# Tuning an antibody against a Jonquetella copper chaperone

The target is a copper chaperone from Jonquetella, or possibly one domain of it. The site spans helices, strands and loops, with aromatic, acidic and basic side chains.

Target sequence: MGKRVYDVPDMHCEHCKKKIAAALKAAGAGFFGCKVSLEERTVTVSKDEIDVPKVLADTGYTATLRQA

Starting antibody Fv: VH: EVQLVESGGGLVQPGGSLRLSCAASGYISSYYYNHWVRQAPGKGLEWVARVRPSSGATSYNQKFKGRFTLSVDNSKNTAYLQMNSLRAEDTAVYYCARGDGVWWGQGTLVTVSS VL: DIQMTQSPSSLSASVGDRVTITCRSSQSLYDSDFGNFLHWYQQKPGKAPKLLIYTASKLQSGVPSRFSGSGSGTDFTLTISSLQPEDFATYFCSQTYTNALTFGQGTKVEIK

Predicted structure:
Amino acid sequence: MGKRVYDVPDMHCEHCKKKIAAALKAAGAGFFGCKVSLEERTVTVSKDEIDVPKVLADTGYTATLRQA
Amino acid sequence: EVQLVESGGGLVQPGGSLRLSCAASGYISSYYYNHWVRQAPGKGLEWVARVRPSSGATSYNQKFKGRFTLSVDNSKNTAYLQMNSLRAEDTAVYYCARGDGVWWGQGTLVTVSS
Amino acid sequence: DIQMTQSPSSLSASVGDRVTITCRSSQSLYDSDFGNFLHWYQQKPGKAPKLLIYTASKLQSGVPSRFSGSGSGTDFTLTISSLQPEDFATYFCSQTYTNALTFGQGTKVEIK
């Protein structure tokens, strides 16, 4: 199990952040571990089994796994 | 508002099989794992397995590998625990849990006795 | 896997007492983004566990403020500041740091 960080360059505003957060919550991206950062334009999830790129693509945003 | 109801428990002979069901009502994402957790009489909580309903992905406590199998029927918002080759030590109340332990059902009793 | 050890296994207390229960994990449950993946449950006979405290210190909705959690990393404490009759139950810690839900062995709080 590992933490994953995704870059979401299209997340430019609070409305974007709220849409992304809602979509990830609906997709079950780690009930106790999901962070959406507008300042960093990132999504961080504690569970590695959620398909963040697909969830965000379905919501209209591009997410790229940050190499770590 | 989220409710989980387990069913399918009962009395079974050693070596027998049972299928437990966990039906969910209210909204809960199909991405949230459905966990099974059991509790033998007078004992603590023991994690059995989990399935992610959206993908069918499973993980099992190695103690039960090969005897217990999870499946889902998303049209019924229901997860199943198939238990085979049951032993007396499998006697327990079996709970389902969603949201990694935020939501629990009331449990279903499985008694394995000759 | 992560081992979770609670102490004590049981205790006797009177209404109004301050009760503390500890939980130790075999490895750190701390994450810099999410805090500690450590949770506390209350279980009464014949009932499912009920979440009390999540991420070590956050009180679940509807849980009385006499319950509190503290600790970080590997050592955690559940405190009941003034025990009430409805608090006689068994308490479990659990971790969600890994893919498995791992529980402590439980602490039974009994009336003296």

Numbering runs sequentially along each chain, not by an antibody scheme. All structures and binding outcomes here are computed estimates, and none has been measured. Each mutant is built on, and compared with, the best design so far: the incumbent.

## 1. Heavy-chain Y31V and light-chain F34I

Heavy-chain Y31 rests on target A27, while light-chain F34 covers target G33 to K35 and T44 to S46. Would Y31V with F34I make the binder better?

Probably not; the prediction is worse. The mutant has no reliable pose. Losing aromatic surface may matter, but neither substitution can be blamed alone.

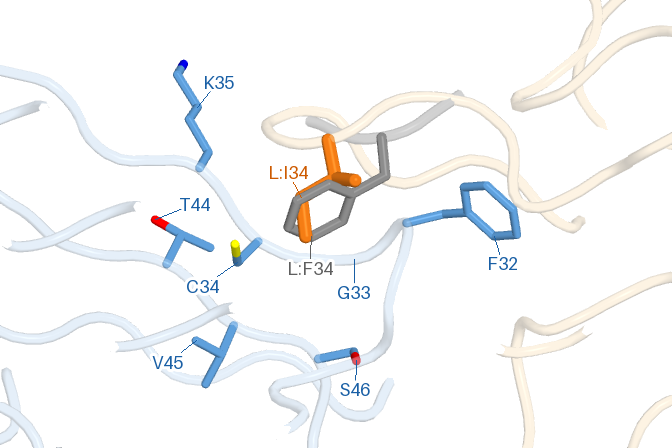
Light-chain F34I (old side chain gray, new orange) beside target residues in blue, including G33, K35 and V45. Here and below, any dashes link polar atoms that lie close in one sampled model; the text goes by what most predictions agree on, which may be fewer bonds.

## 2. Light-chain F37E

Light-chain F37 lies against target F32, G33 and S46. How does F37E rate as a change to binding?

Harmful, most likely. The model cannot place this mutant confidently. Glutamate is costly to strip of water and is presumably a poor partner for the target's phenylalanine.

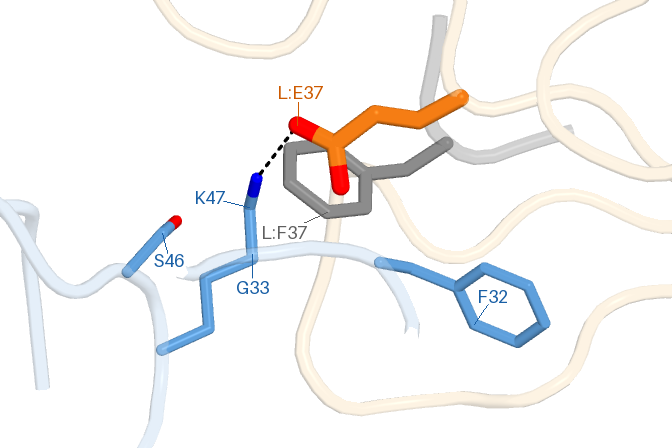
Light-chain F37E with target F32, G33, S46 and K47.

## 3. Light-chain Y54W

Light-chain Y54, a framework residue, touches target F32. Does Y54W reduce affinity?

No, predicted affinity stays about the same. The larger ring reaches both F31 and F32 on the target, while a few contacts elsewhere lapse, perhaps cancelling the gain. The tyrosine stays.

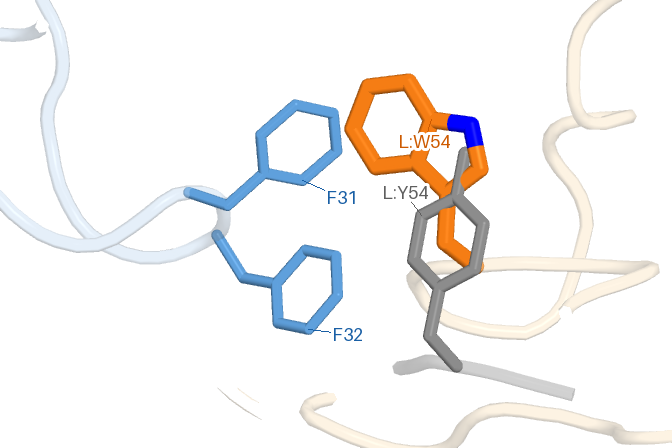
Light-chain Y54W with target F31 and F32.

## 4. Light-chain D31E and F34W

Light-chain D31 forms a salt bridge with target K3, and light-chain F34 lies across the target's strands. Does a mutant with D31E and F34W bind more tightly than the incumbent?

No, it is predicted to bind less tightly, and its pose is uncertain. Both substitutions keep their chemistry but add size, so either might fit poorly.

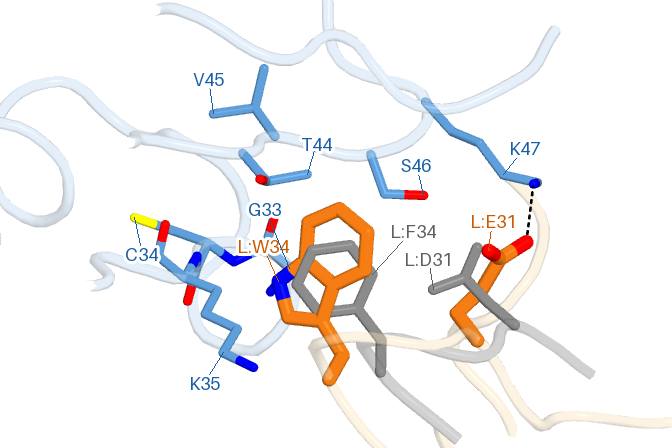
Light-chain F34W and D31E with target G33 to K35 and T44 to K47.

## 5. Heavy-chain S29N

Heavy-chain S29 hydrogen-bonds to the backbone of target A26. Would S29N give a stronger or a weaker candidate?

Neither; it seems equivalent in the prediction. Asparagine can also donate a hydrogen bond, but no dependable pose shows whether it does. The incumbent stands.

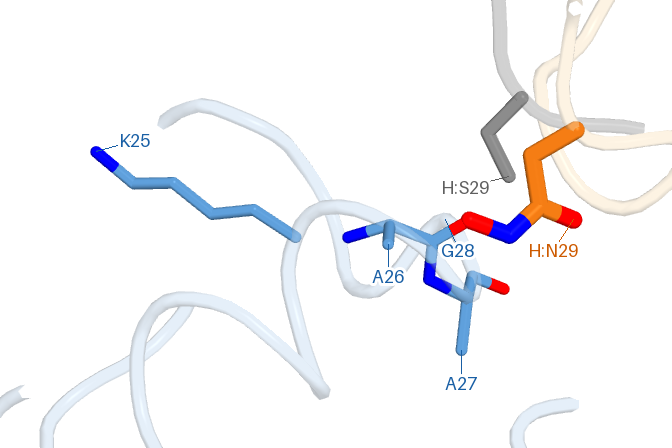
Heavy-chain S29N with target K25 to G28.

## 6. Light-chain F34T

Light-chain F34 spreads over target G33 to K35 and T44 to S46. With F34T alone, is binding more or less avid?

Less avid, by prediction, and the pose is unresolved. Together with the isoleucine and tryptophan mutants, this suggests that phenylalanine's size and flat shape suit the surface, although only threonine is tested alone.

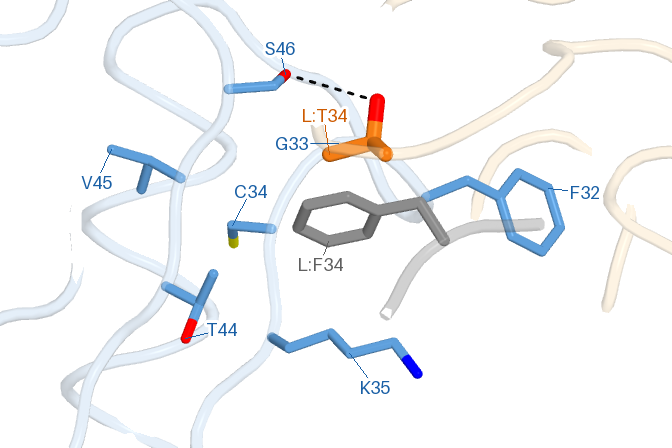
Light-chain F34T with target F32 to K35 and T44 to S46.

## 7. Heavy-chain Y31L and G99Y

Heavy-chain Y31 contacts target A27, and heavy-chain G99 only grazes target F31 and F32. Would Y31L with G99Y improve the binder?

Probably not; the prediction looks unchanged. Without a trustworthy pose, two neutral substitutions cannot be told from two that offset each other. Neither is kept.

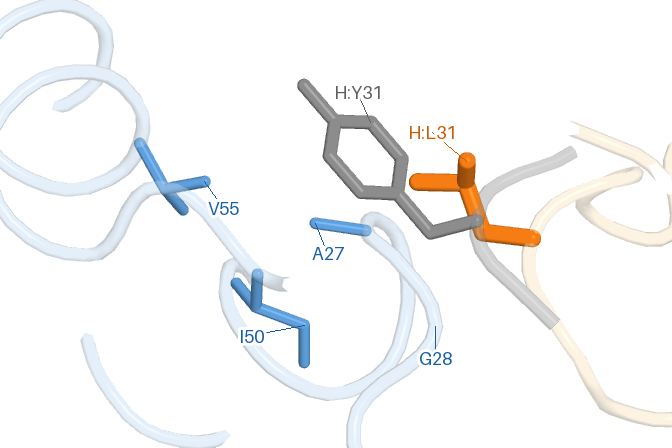
Heavy-chain Y31L with target A27, G28, I50 and V55.

## 8. Heavy-chain G99V

Heavy-chain G99 has no side chain to offer nearby target F31 and F32. How does G99V rate?

Neutral, most likely. Valine meets target F32 and the pose shifts: heavy-chain Y31 gains a hydrogen bond to target D48, while heavy-chain Y32 leaves target G28. The exchanges appear to balance, and glycine stays.

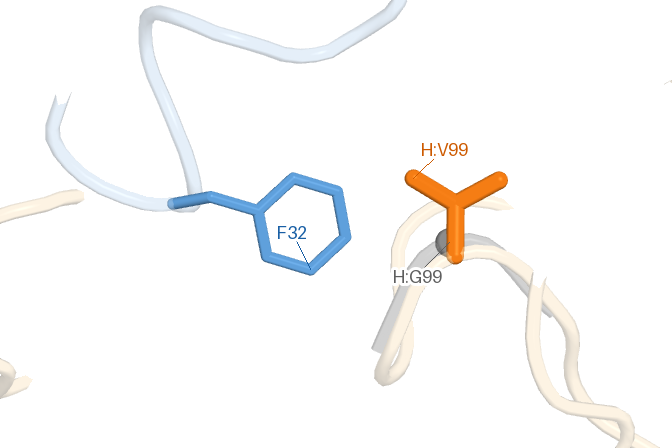
Heavy-chain G99V with target F32, the old binder laid onto the new pose.

## 9. Heavy-chain R52K and light-chain Q60Y

Heavy-chain R52 lies against target E49 and forms a salt bridge with it; light-chain Q60 has no stable contact. Does R52K with Q60Y reduce affinity?

No, predicted affinity rises greatly, and this mutant becomes the incumbent. Heavy-chain K52 pairs with target D48 and touches D51, while light-chain Y60 meets target F31. Heavy-chain Y31 adds hydrogen bonds to target D58 and the D51 backbone. Both the new charge pairing and the aromatic contact may help; their shares cannot be separated.

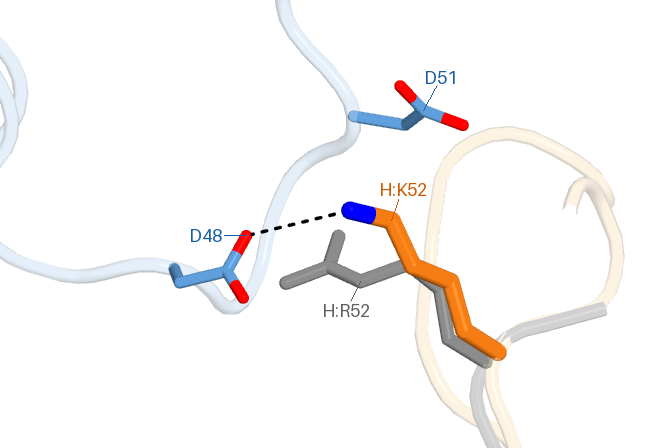
Heavy-chain R52K with target D48 and D51, the old binder laid onto the new pose.

## 10. Heavy-chain Y33F

Heavy-chain Y33 now hydrogen-bonds to target D48 and lies against D48 and E49. Does the Y33F mutant bind more tightly?

No, far less tightly in the prediction. Phenylalanine holds no lasting contact, and heavy-chain Y31 loses its backbone bond to target D51. Only a hydroxyl is removed, so that group probably anchors the loop on this acidic stretch.

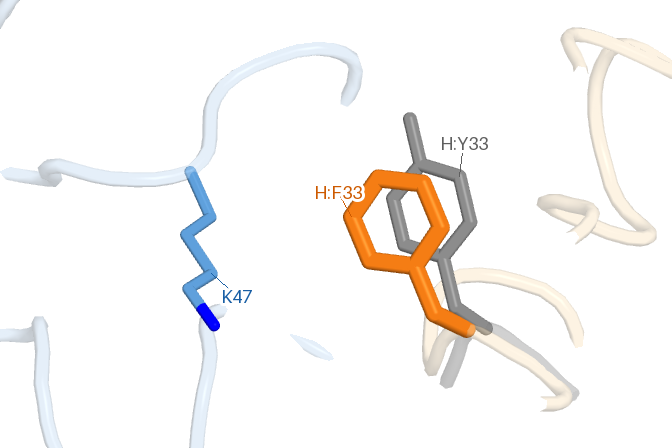
Heavy-chain Y33F with target K47, the old binder laid onto the new pose.

## 11. Heavy-chain Y32L

Heavy-chain Y32 hydrogen-bonds to the backbone of target A27 and touches target F32, E49 and I50. Would Y32L make a stronger or a weaker candidate?

Much weaker, the model suggests. Leucine reaches only target G28, and heavy-chain I28 and Y31 lose contacts too. Tyrosine's ring and hydroxyl seem to span the target's helix and loop in a way leucine cannot.

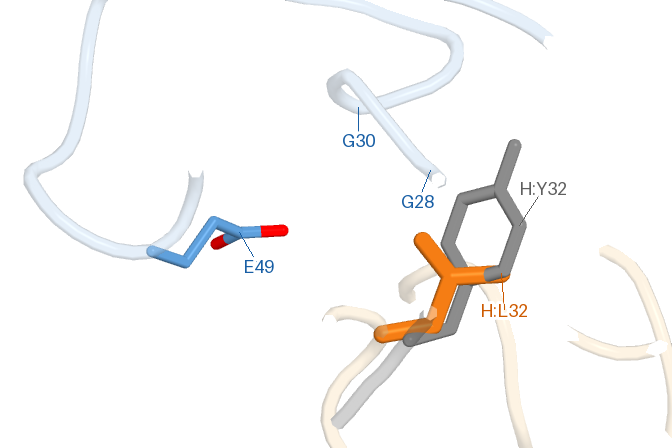
Heavy-chain Y32L with target G28, G30 and E49, the old binder laid onto the new pose.

## 12. Heavy-chain A57S and light-chain D33Y

Heavy-chain A57 makes no consistent contact, whereas light-chain D33 forms a salt bridge with target K3. With A57S and D33Y, is binding more or less avid?

Far less avid, by prediction, with no convincing pose. The lost charge is the natural suspect, but this pair alone cannot establish that.

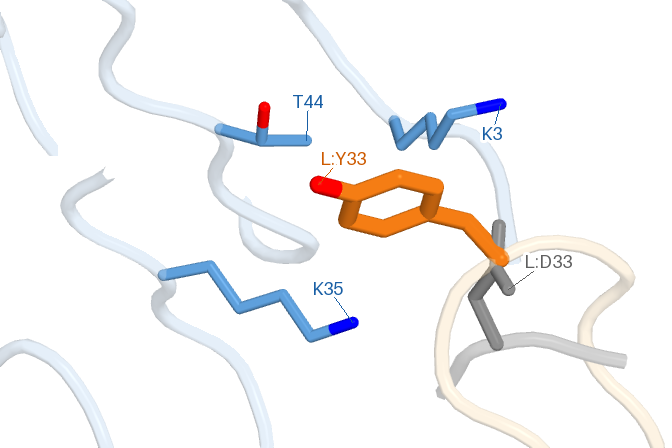
Light-chain D33Y with target K3, K35 and T44.

## 13. Light-chain D33Y

Light-chain D33 offers its negative charge to target K3. Would D33Y by itself make the binder better?

Probably not; the prediction is far worse, so this substitution could account for the previous result. Tyrosine touches target K3, K35 and T44 and makes a backbone hydrogen bond with K35, yet heavy-chain contacts with target D48 and D51 lapse. Extra packing apparently cannot replace the salt bridge.

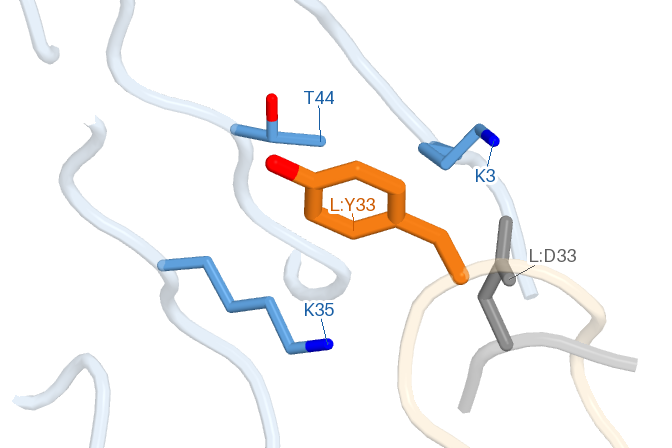
Light-chain D33Y with target K3, K35 and T44.

## 14. Heavy-chain D100Y

Heavy-chain D100 forms a salt bridge with target K47. It also makes a backbone hydrogen bond with target E49, whose negative charge lies close to its own. How does D100Y rate?

Beneficial, most likely, and it joins the incumbent. Tyrosine keeps the backbone bond and rests on target F32, K47 and E49, while heavy-chain Y32 and Y33 gain hydrogen bonds. Relieving repulsion and adding aromatic surface plausibly outweigh the lost salt bridge.

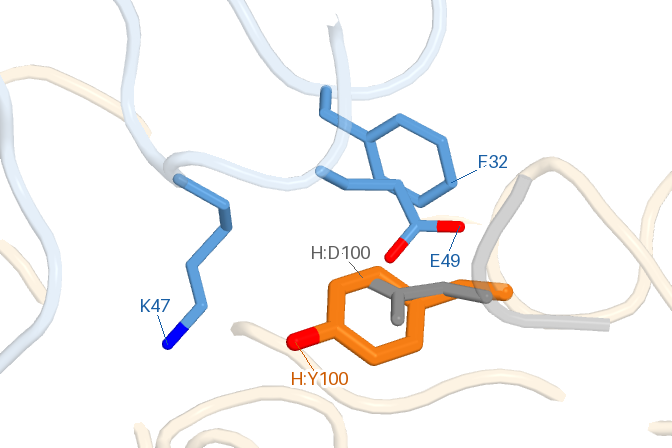
Heavy-chain D100Y with target F32, K47 and E49.

## 15. Heavy-chain G99A

Heavy-chain G99 now hydrogen-bonds through its backbone to target E49. Does G99A reduce affinity?

No, it raises predicted affinity and is carried forward. Alanine retains the bond and touches target F32; heavy-chain Y27 and H35 gain contact with target D58 and E49, respectively. A methyl group may fill a small gap without disturbing the fit. The earlier valine, which makes no difference, is larger and sits in a different background.

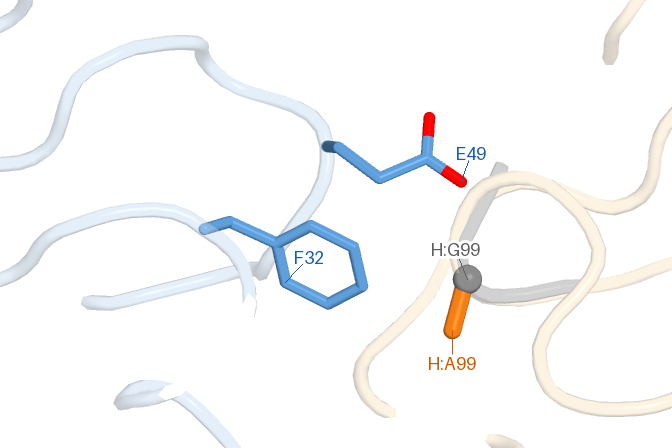
Heavy-chain G99A with target F32 and E49.

## 16. Heavy-chain A99L

Heavy-chain A99 touches target F32 and bonds through its backbone to target E49. Does the A99L mutant bind more tightly?

No, it is expected to bind less tightly. Leucine keeps those contacts and adds target G28 and I50, but heavy-chain Y32 and H35 stop packing against target E49. In this arrangement, extra bulk probably nudges the neighbors out of place.

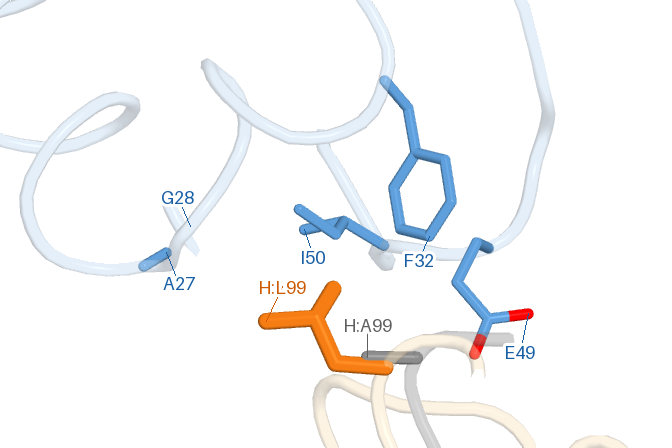
Heavy-chain A99L with target A27, G28, F32, E49 and I50.

## 17. Heavy-chain I28Y

Heavy-chain I28 sits against target A27. Would I28Y give a stronger or a weaker candidate?

Far weaker, it seems from the prediction. Tyrosine covers target A26 as well as A27, but heavy-chain Y27 loses target D58 and heavy-chain Y33 loses its backbone bond to target E49. The larger ring may dislodge the loop.

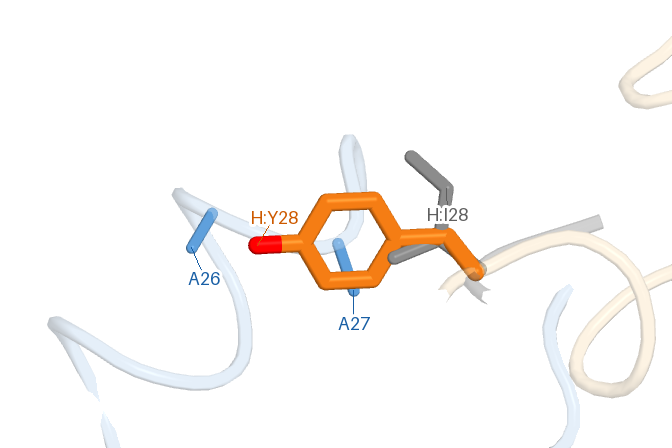
Heavy-chain I28Y with target A26 and A27.

## 18. Heavy-chain Y33R and light-chain D33L

Heavy-chain Y33 touches and hydrogen-bonds to target D48 and E49; light-chain D33 now pairs with both target K3 and K35. With heavy-chain Y33R and light-chain D33L, is binding more or less avid?

Far less avid, by prediction. Arginine keeps similar contacts, bonding to the backbone of target D48 without forming a salt bridge. Leucine only brushes target K3 and T44. The lost salt bridges are a plausible cause, though either substitution could contribute.

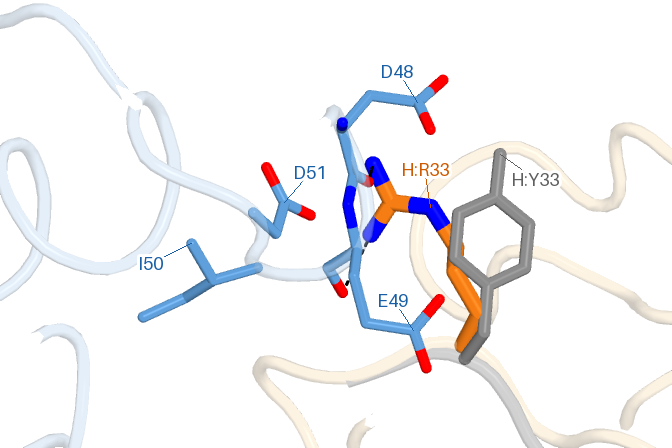
Heavy-chain Y33R with target D48 to D51.

## What this target wants

The best design is mutant 15, carrying heavy-chain R52K, G99A and D100Y and light-chain Q60Y. It is predicted to bind far better than the start, with a confidently modelled interface.

Final sequence: VH: EVQLVESGGGLVQPGGSLRLSCAASGYISSYYYNHWVRQAPGKGLEWVARVKPSSGATSYNQKFKGRFTLSVDNSKNTAYLQMNSLRAEDTAVYYCARAYGVWWGQGTLVTVSS VL: DIQMTQSPSSLSASVGDRVTITCRSSQSLYDSDFGNFLHWYQQKPGKAPKLLIYTASKLYSGVPSRFSGSGSGTDFTLTISSLQPEDFATYFCSQTYTNALTFGQGTKVEIK

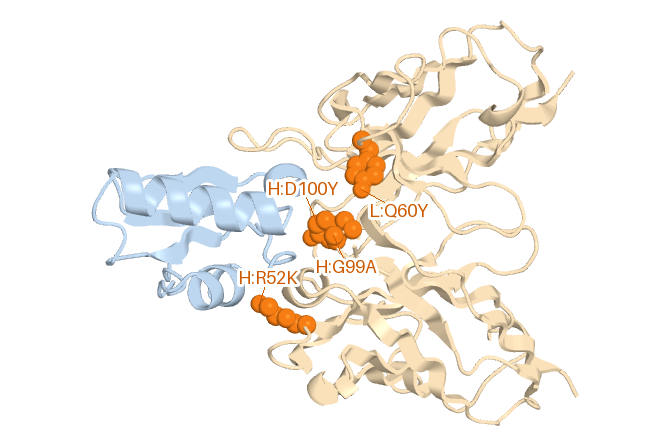
The final complex, target pale blue and binder pale orange, with side chains that differ from the start as orange spheres.

Around the target's acidic D48, E49, D51 and D58, the predictions favor hydrogen-bonding tyrosines at heavy-chain 31 to 33, with basic heavy-chain R50 and K52 alongside. Target K3 and K35 call for a negative charge at light-chain 33.

Target F31 and F32 suit nonpolar surface: tyrosines at light-chain 54 and 60 and heavy-chain 100, and a small alanine at heavy-chain 99. The predictions also favor keeping phenylalanine at light-chain 34 and 37 and isoleucine at heavy-chain 28.

They argue against an acid at heavy-chain 100 or light-chain 37, removing the hydroxyl of heavy-chain Y33, and trading a salt bridge for packing at light-chain 33. At heavy-chain 28 and 99, they warn against bulk that gains local contacts while costing the neighbors theirs.